# Antibody mutations at the surface of a Brassicaceae HMA domain protein

The surface that this antibody Fv covers consists of one side of a helix, the adjoining strands and several nearby loops. It belongs to an HMA domain-containing protein from Brassicaceae, and the sequence used may represent only one domain.

Target sequence: MSVYYIEQQIMVLKVHMRCGKCRTKALKIAAETYGVTSIRLEGEDQEKLFVEGHQVEVDKLVQVLKKKVGYTQILYVSSL

Starting Fv: VH: QVQLVQSGAEVKKPGSSVKVSCKASGYGALYYQLHWVRQAPGQGLEWMGWIIMEFGFTQYNEKFKGRVTITADKSTSTAYMELSSLRSEDTAVYYCARREPGLFYWGQGTTVTVSS VL: DIQMTQSPSSLSASVGDRVTITCKASQNIYTYLAWYQQKPGKAPKSLISSASYLQSGVPSRFSGSGSGTDFTLTISSLQPEDFATYFCQQDYSSTYTFGQGTKVEIK

Predicted complex (target, then binder):
Amino acid sequence: MSVYYIEQQIMVLKVHMRCGKCRTKALKIAAETYGVTSIRLEGEDQEKLFVEGHQVEVDKLVQVLKKKVGYTQILYVSSL
Amino acid sequence: QVQLVQSGAEVKKPGSSVKVSCKASGYGALYYQLHWVRQAPGQGLEWMGWIIMEFGFTQYNEKFKGRVTITADKSTSTAYMELSSLRSEDTAVYYCARREPGLFYWGQGTTVTVSS
Amino acid sequence: DIQMTQSPSSLSASVGDRVTITCKASQNIYTYLAWYQQKPGKAPKSLISSASYLQSGVPSRFSGSGSGTDFTLTISSLQPEDFATYFCQQDYSSTYTFGQGTKVEIK
Repeated sequence: MSVYYIEQQIMVLKVHMRCGKCRTKALKIAAETYGVTSIRLEGEDQEKLFVEGHQVEVDKLVQVLKKKVGYTQILYVSSL
Repeated sequence: QVQLVQSGAEVKKPGSSVKVSCKASGYGALYYQLHWVRQAPGQGLEWMGWIIMEFGFTQYNEKFKGRVTITADKSTSTAYMELSSLRSEDTAVYYCARREPGLFYWGQGTTVTVSS
Repeated sequence: DIQMTQSPSSLSASVGDRVTITCKASQNIYTYLAWYQQKPGKAPKSLISSASYLQSGVPSRFSGSGSGTDFTLTISSLQPEDFATYFCQQDYSSTYTFGQGTKVEIK
């Protein structure tokens, strides 16, 4: 029983959020995304969305954010 | 370290309401999903809903929607679960549980007894 | 909702026995399954995450296996402190569900 595959994902997404409603929408989309366990906003402009979970379909989350909120860029994805 | 401390046991009459508290400590307490799960005597576990305290986002098991309300006080890192219109079948141990990737960390449980 | 069916519902065993508990999901949950131990009057305790990943502090006599719909918890040599109820929980769906539990009793 040695090392197994990744159980925990940590991802940092830069999301262009033009308003308070856009910020709330991004947070809600992430919070309700399958596999997500925690969320927060960071950075001086509150444009970095930190998401923790496992087996999150990151590309799908990014596409939903692009469609419903704004430009979205993956800054970091942990595979550990 | 993650710690979840719940309020004490309650004895309630049918038709009344109960409000159970869960104080969450440790890094990130406000940002994690905090779940409520109950266990009737001799029965399995039943998920009721969750809250992310920082933002007040909630999701409920539809079975309980309309009778359960989950709220939070961010300043004390405390979540509350209120169940209304109590019936004898609501007699159970109510747990809060912090969701981590792949598992839950559980509070000690709060026994709620509904009797006439 | 994803139904989780455990078997057996109870079993009797002696110290030193090998114990096997199964959990079946009503649909593919990949490896998103956790195992918990619960002693009377106590909160559940995490044993295994992601079907087979042993939690810190859990004795190595506990192991988990499986993927898809069929999962197994094994205790290789039952100890006195292992008499408890064990249940599985799927972590795949946003409506989380638990198995009904398997009570392990002294023979």

Numbering runs sequentially along each chain. All structures and binding verdicts here come from computation rather than experiment.

At the start, heavy Y31 and Q33 form backbone hydrogen bonds with target strand residues I39 and T37. Heavy I52, F55 and F57 cover a hydrophobic patch around target L27 and I39, while heavy P101 and light Y32 meet the target near its H54–Q55 loop.

## 1. Heavy P101V

The first mutation replaces heavy P101, a CDR-H3 residue resting against target Q8, G53 and H54. Compared with the running best, here the starting Fv, the candidate's predicted binding is far worse. The complex cannot be placed reliably. Proline's compact ring may hold the loop in a shape that suits this surface.

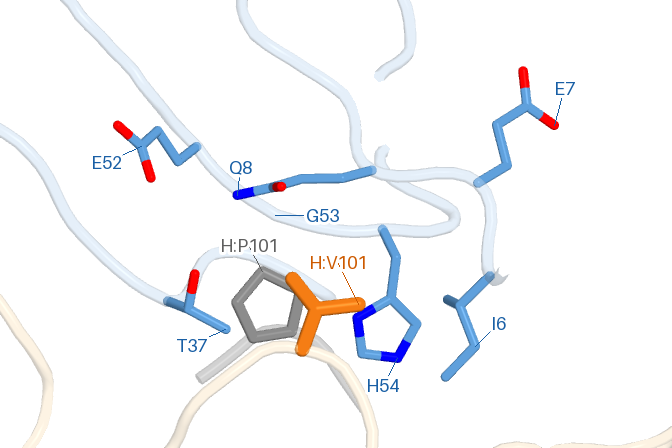
Heavy P101V near target Q8, G53 and H54, with the old side chain gray, the new one orange and target residues blue. Each close-up shows one of several predicted models, with close polar atoms joined by dashes; the description keeps to bonds found in a majority of the models.

## 2. Light D91Y

Light D91, in CDR-L3, only grazes target Y34. With tyrosine here, engagement is predicted to fade. No dependable binding geometry emerges, so the contacts do not explain the loss.

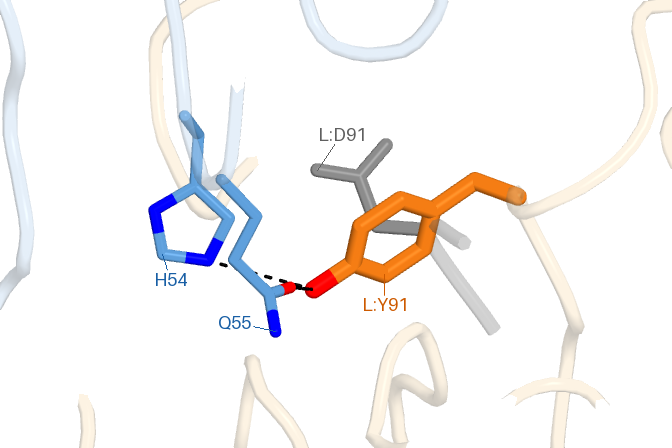
Light D91Y with target H54 and Q55.

## 3. Heavy Y32F

Heavy Y32, in CDR-H1, lies against target S38 and E52 and hydrogen-bonds to the latter. The Y32F candidate is predicted to perform far worse than the running best, and its placement is uncertain. Only a hydroxyl is removed, which suggests that this polar site disfavors a wholly nonpolar ring.

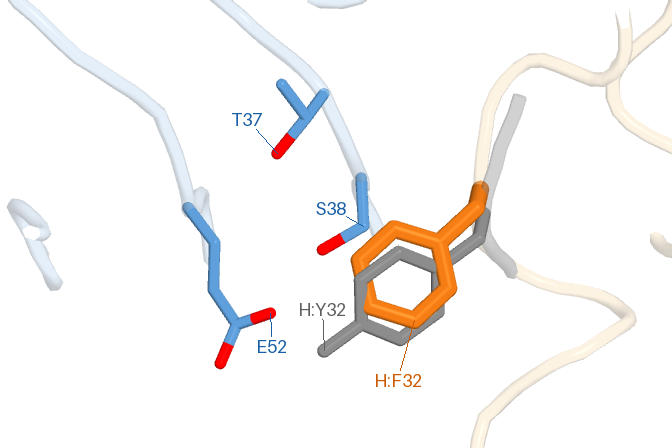
Heavy Y32F with target T37, S38 and E52.

## 4. Heavy Q33I and light Y92L

Heavy Q33, in CDR-H1, hydrogen-bonds to the backbone of target V36 besides pairing with T37, while light Y92, in CDR-L3, brushes target Y34. With both replaced, computed binding is judged far worse. No trustworthy arrangement results. Isoleucine cannot form glutamine's side-chain hydrogen bonds, a plausible cost, but neither mutation is tested alone.

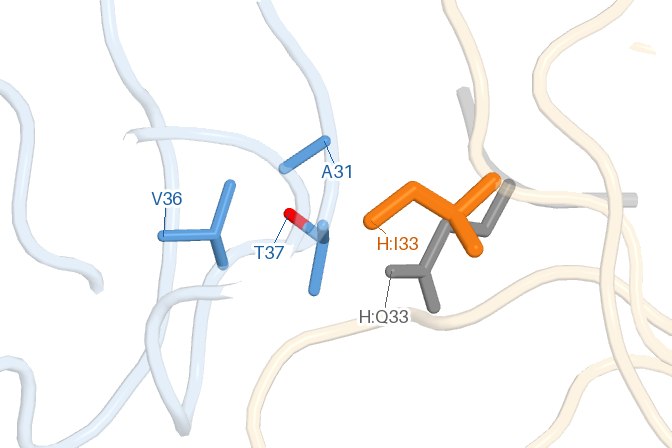
Heavy Q33I with target A31, V36 and T37.

## 5. Light Y53R

Light Y53, in CDR-L2, makes marginal contact with target Y4. With arginine, engagement is expected to remain steady, and the mutation is not kept. Light R53 forms a salt bridge with target E7, but the cost of drawing both charges away from water may cancel the benefit.

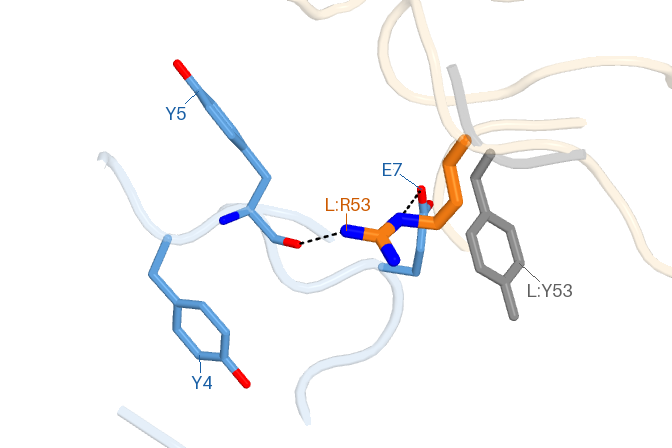
Light Y53R with target Y4, Y5 and E7.

## 6. Heavy F57W

Heavy F57, in CDR-H2, sits against target T24, L27, K28, A31 and I39. In the model, F57W performs far worse than the running best. The Fv finds no well-defined position, possibly because the larger indole has too little room beside the helix.

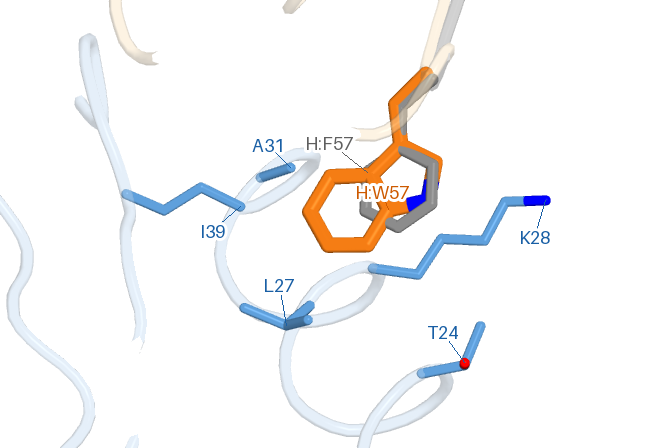
Heavy F57W, laid onto the earlier design's pose, with target T24, L27, K28, A31 and I39.

## 7. Light T95V

Light T95, in CDR-L3, has no consistent contact with the target. Predicted binding of T95V is equivalent to that of the running best, so threonine stays. Valine makes no lasting contact either, which fits the neutral result.

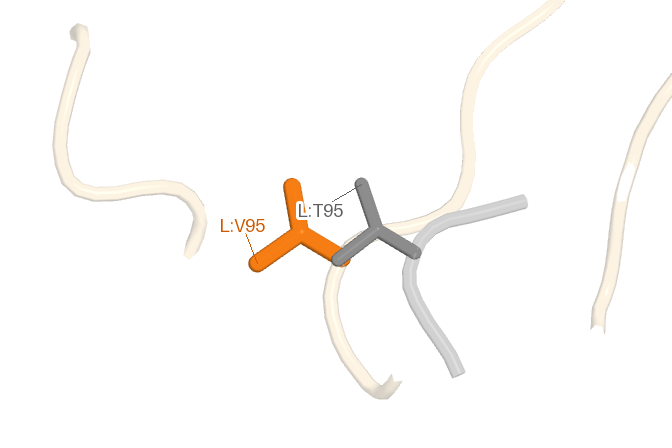
Light T95V, with no target residue close enough to be drawn.

## 8. Heavy Y32W and light Y53E

This candidate replaces heavy Y32, the partner of target S38 and E52, and light Y53, which skims target Y4. Predicted engagement fades sharply, and the new contacts cannot be established. Tryptophan may be too bulky for the strand surface, or glutamate may repel target E7, but the two effects cannot be separated.

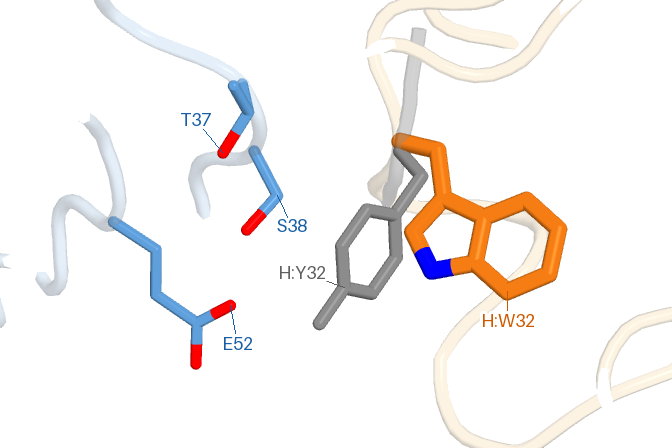
Heavy Y32W with target T37, S38 and E52.

## 9. Light S94K

Light S94, in CDR-L3, scarcely reaches target Y34. S94K is predicted to perform better than the running best and is carried forward. Light K94 forms a salt bridge with E32 on the target helix. The long, positive side chain probably helps by reaching an acidic partner while giving up almost no contact.

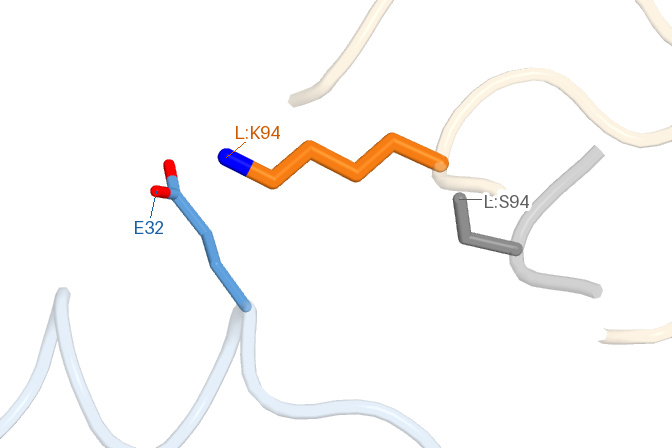
Light S94K with target E32.

## 10. Heavy P101V

P101V now enters the design carrying light K94, where heavy P101 contacts target Q8, T37 and G53. Against this running best, its computed binding is judged worse. Valine touches target I6, Q8, G53 and H54, but light T31 and Y32 lose their hydrogen bonds to target Q55. Removing proline may alter the loop enough to disturb the neighboring light chain.

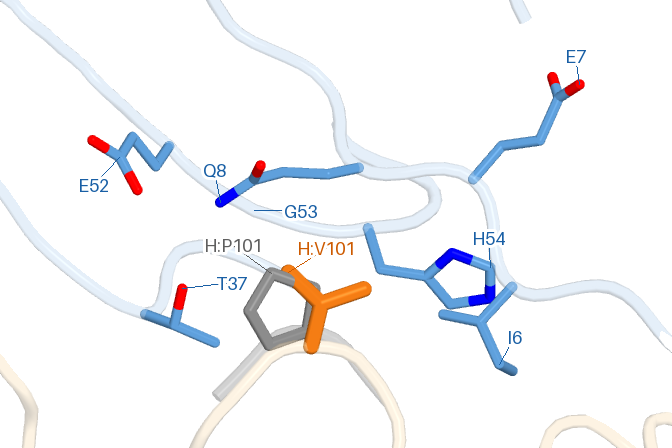
Heavy P101V with target I6, Q8, T37, G53 and H54.

## 11. Light L54M

Light L54, in CDR-L2, leans on target V3 and shares a backbone hydrogen bond with target Y4. With methionine, predicted engagement holds steady, and leucine is retained. Light M54 has no persistent target contact, suggesting that this position's hold on the N-terminal segment contributes little.

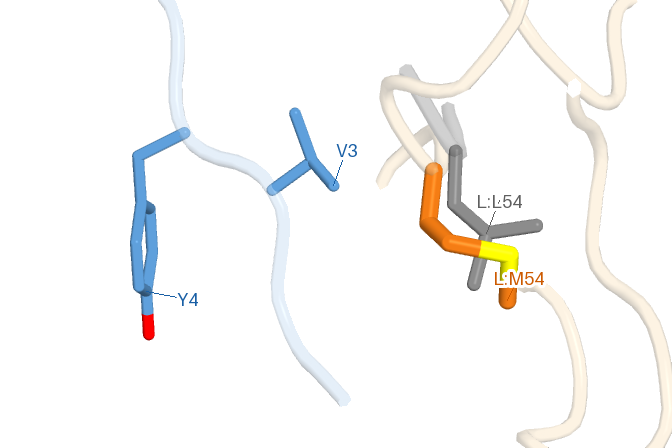
Light L54M with target V3 and Y4.

## 12. Heavy P101R

Arginine replaces heavy P101 at its site against target Q8, T37 and G53. The candidate is predicted to perform far worse than the running best. Heavy R101 touches target Q8 and makes a backbone hydrogen bond to it, but no longer meets T37 or G53. A long, flexible residue appears unable to reproduce proline's close fit.

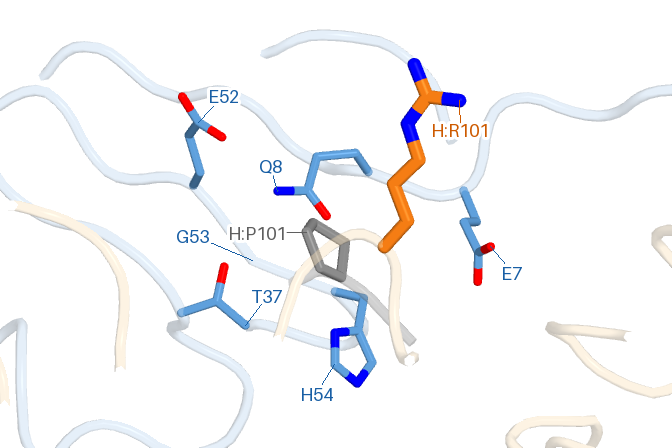
Heavy P101R with target Q8, T37 and G53.

## 13. Light S50K

Light S50, in CDR-L2, hydrogen-bonds to target Q55. Set against the running best, S50K has worse predicted binding. Lysine lies along Q55 without that bond, light T31 loses its own bond to Q55, and light Y53 leaves target Y5. The longer side chain probably disrupts a close polar arrangement.

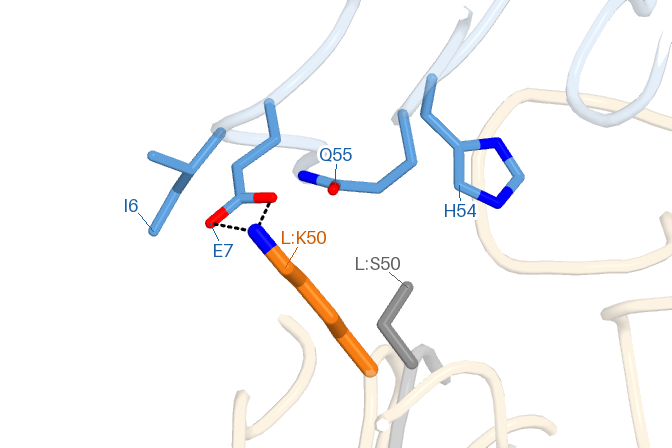
Light S50K with target I6, E7, H54 and Q55.

## 14. Heavy F55D and heavy P101L

Heavy F55, in CDR-H2, covers target L27, I39 and R40, and heavy P101 meets target Q8, T37 and G53. With both mutated, engagement is expected to fall steeply, and no reliable complex is obtained. A charge on the hydrophobic patch and the loss of proline are both plausible causes, with unknown shares.

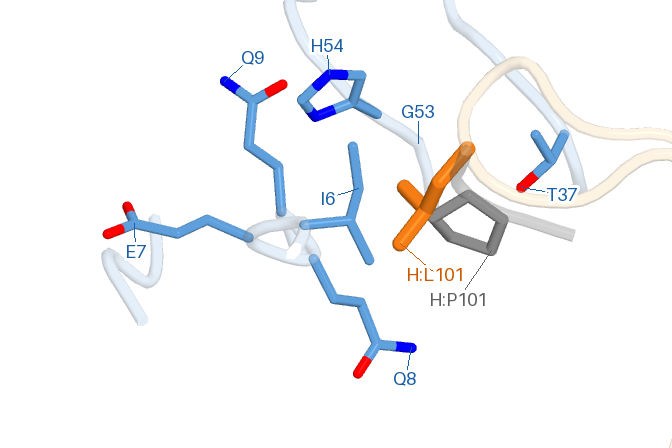
Heavy P101L, laid onto the earlier design's pose, with target Q8, T37, G53 and H54.

## 15. Heavy F57L

In the running best, heavy F57 contacts target T24, L27, K28 and I39. F57L performs better in the prediction and is kept alongside light S94K.

Leucine retains target L27 and K28. Elsewhere, the heavy T58 backbone gains a hydrogen bond to target K28, heavy F55 reaches target L41, and light Y32 trades target Q55 for Y34. Light T31 also loses its bond to Q55. Given the tryptophan result, a smaller hydrophobic residue probably lets CDR-H2 settle more comfortably against the helix.

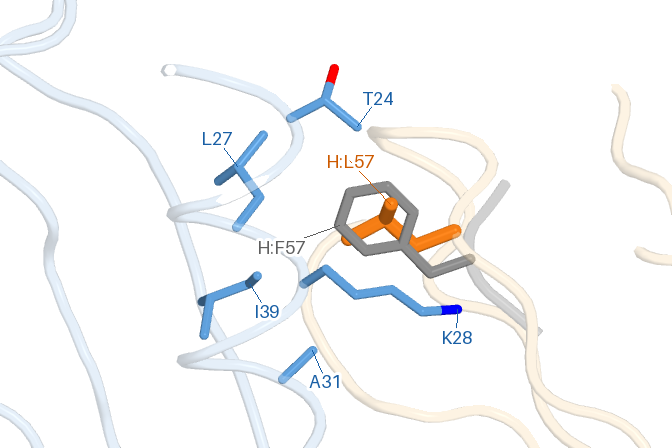
Heavy F57L with target T24, L27, K28, A31 and I39.

## 16. Heavy Y32H and heavy F55Y

Heavy Y32 now touches target T37, S38 and E52, hydrogen-bonding to E52, while heavy F55 covers target L27, I39, R40 and L41. The double mutant's computed binding is judged better, and it becomes the running best.

Heavy Y55 stays on target L27, I39 and R40 and adds a hydrogen bond to the L41 backbone. Heavy H32 keeps only the S38 contact, so the bond to E52 is dispensable here, perhaps because histidine still offers a polar ring. Heavy E100 comes close to target E52, a potentially repulsive pairing. The new tyrosine bond may outweigh these costs, but neither mutation can be credited separately.

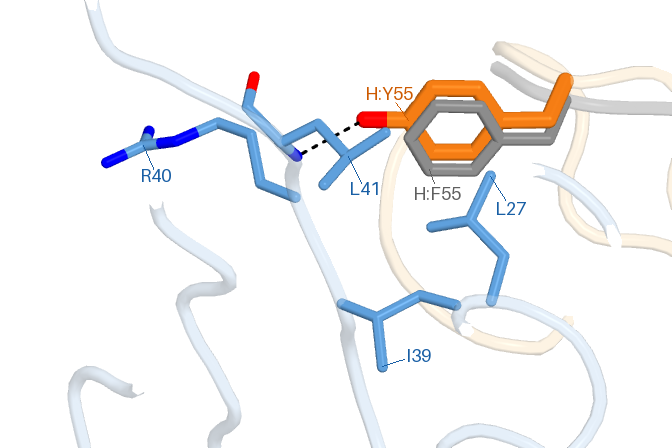
Heavy F55Y with target L27, I39, R40 and L41.

## The resulting design

The overall best design carries light S94K and heavy Y32H, F55Y and F57L. Its predicted binding is far better than that of the starting Fv, and its interface is modelled with confidence.

Final Fv: VH: QVQLVQSGAEVKKPGSSVKVSCKASGYGALYHQLHWVRQAPGQGLEWMGWIIMEYGLTQYNEKFKGRVTITADKSTSTAYMELSSLRSEDTAVYYCARREPGLFYWGQGTTVTVSS VL: DIQMTQSPSSLSASVGDRVTITCKASQNIYTYLAWYQQKPGKAPKSLISSASYLQSGVPSRFSGSGSGTDFTLTISSLQPEDFATYFCQQDYSKTYTFGQGTKVEIK

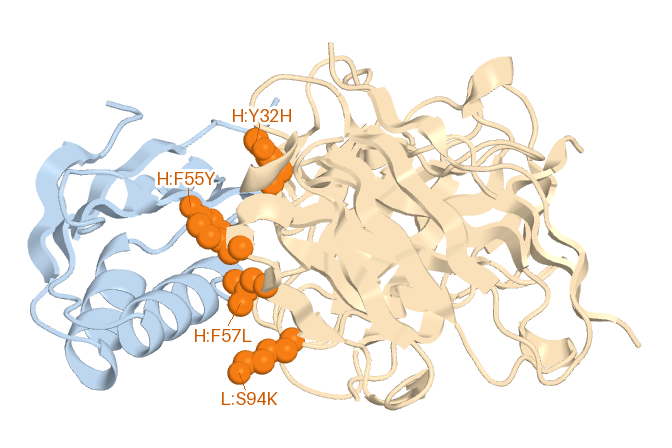
The whole final complex, with the target pale blue, the binder pale orange and side chains that differ from the start as orange spheres.

## What the target wants

The predictions favor a binder that pairs with the target strand at I39 and T37 through the backbones of heavy Y31 and Q33, and covers the L27–I39 patch with CDR-H2. There, heavy 57 does best with a medium-sized hydrophobic side chain, and heavy 55 suits an aromatic ring, with tyrosine also reaching the target backbone. Heavy 32 appears to need a polar ring of modest size, although histidine is supported only together with heavy Y55. Proline is preferred at heavy 101, and lysine at light 94 complements target E32.

The predictions disfavor replacing heavy P101, placing phenylalanine at heavy 32, and adding bulk at heavy 57, light 50 or light 91. Single mutations at light 53, 54 and 95 make little difference, even when one adds a salt bridge. New contacts appear most useful when they leave the central heavy-chain fit intact.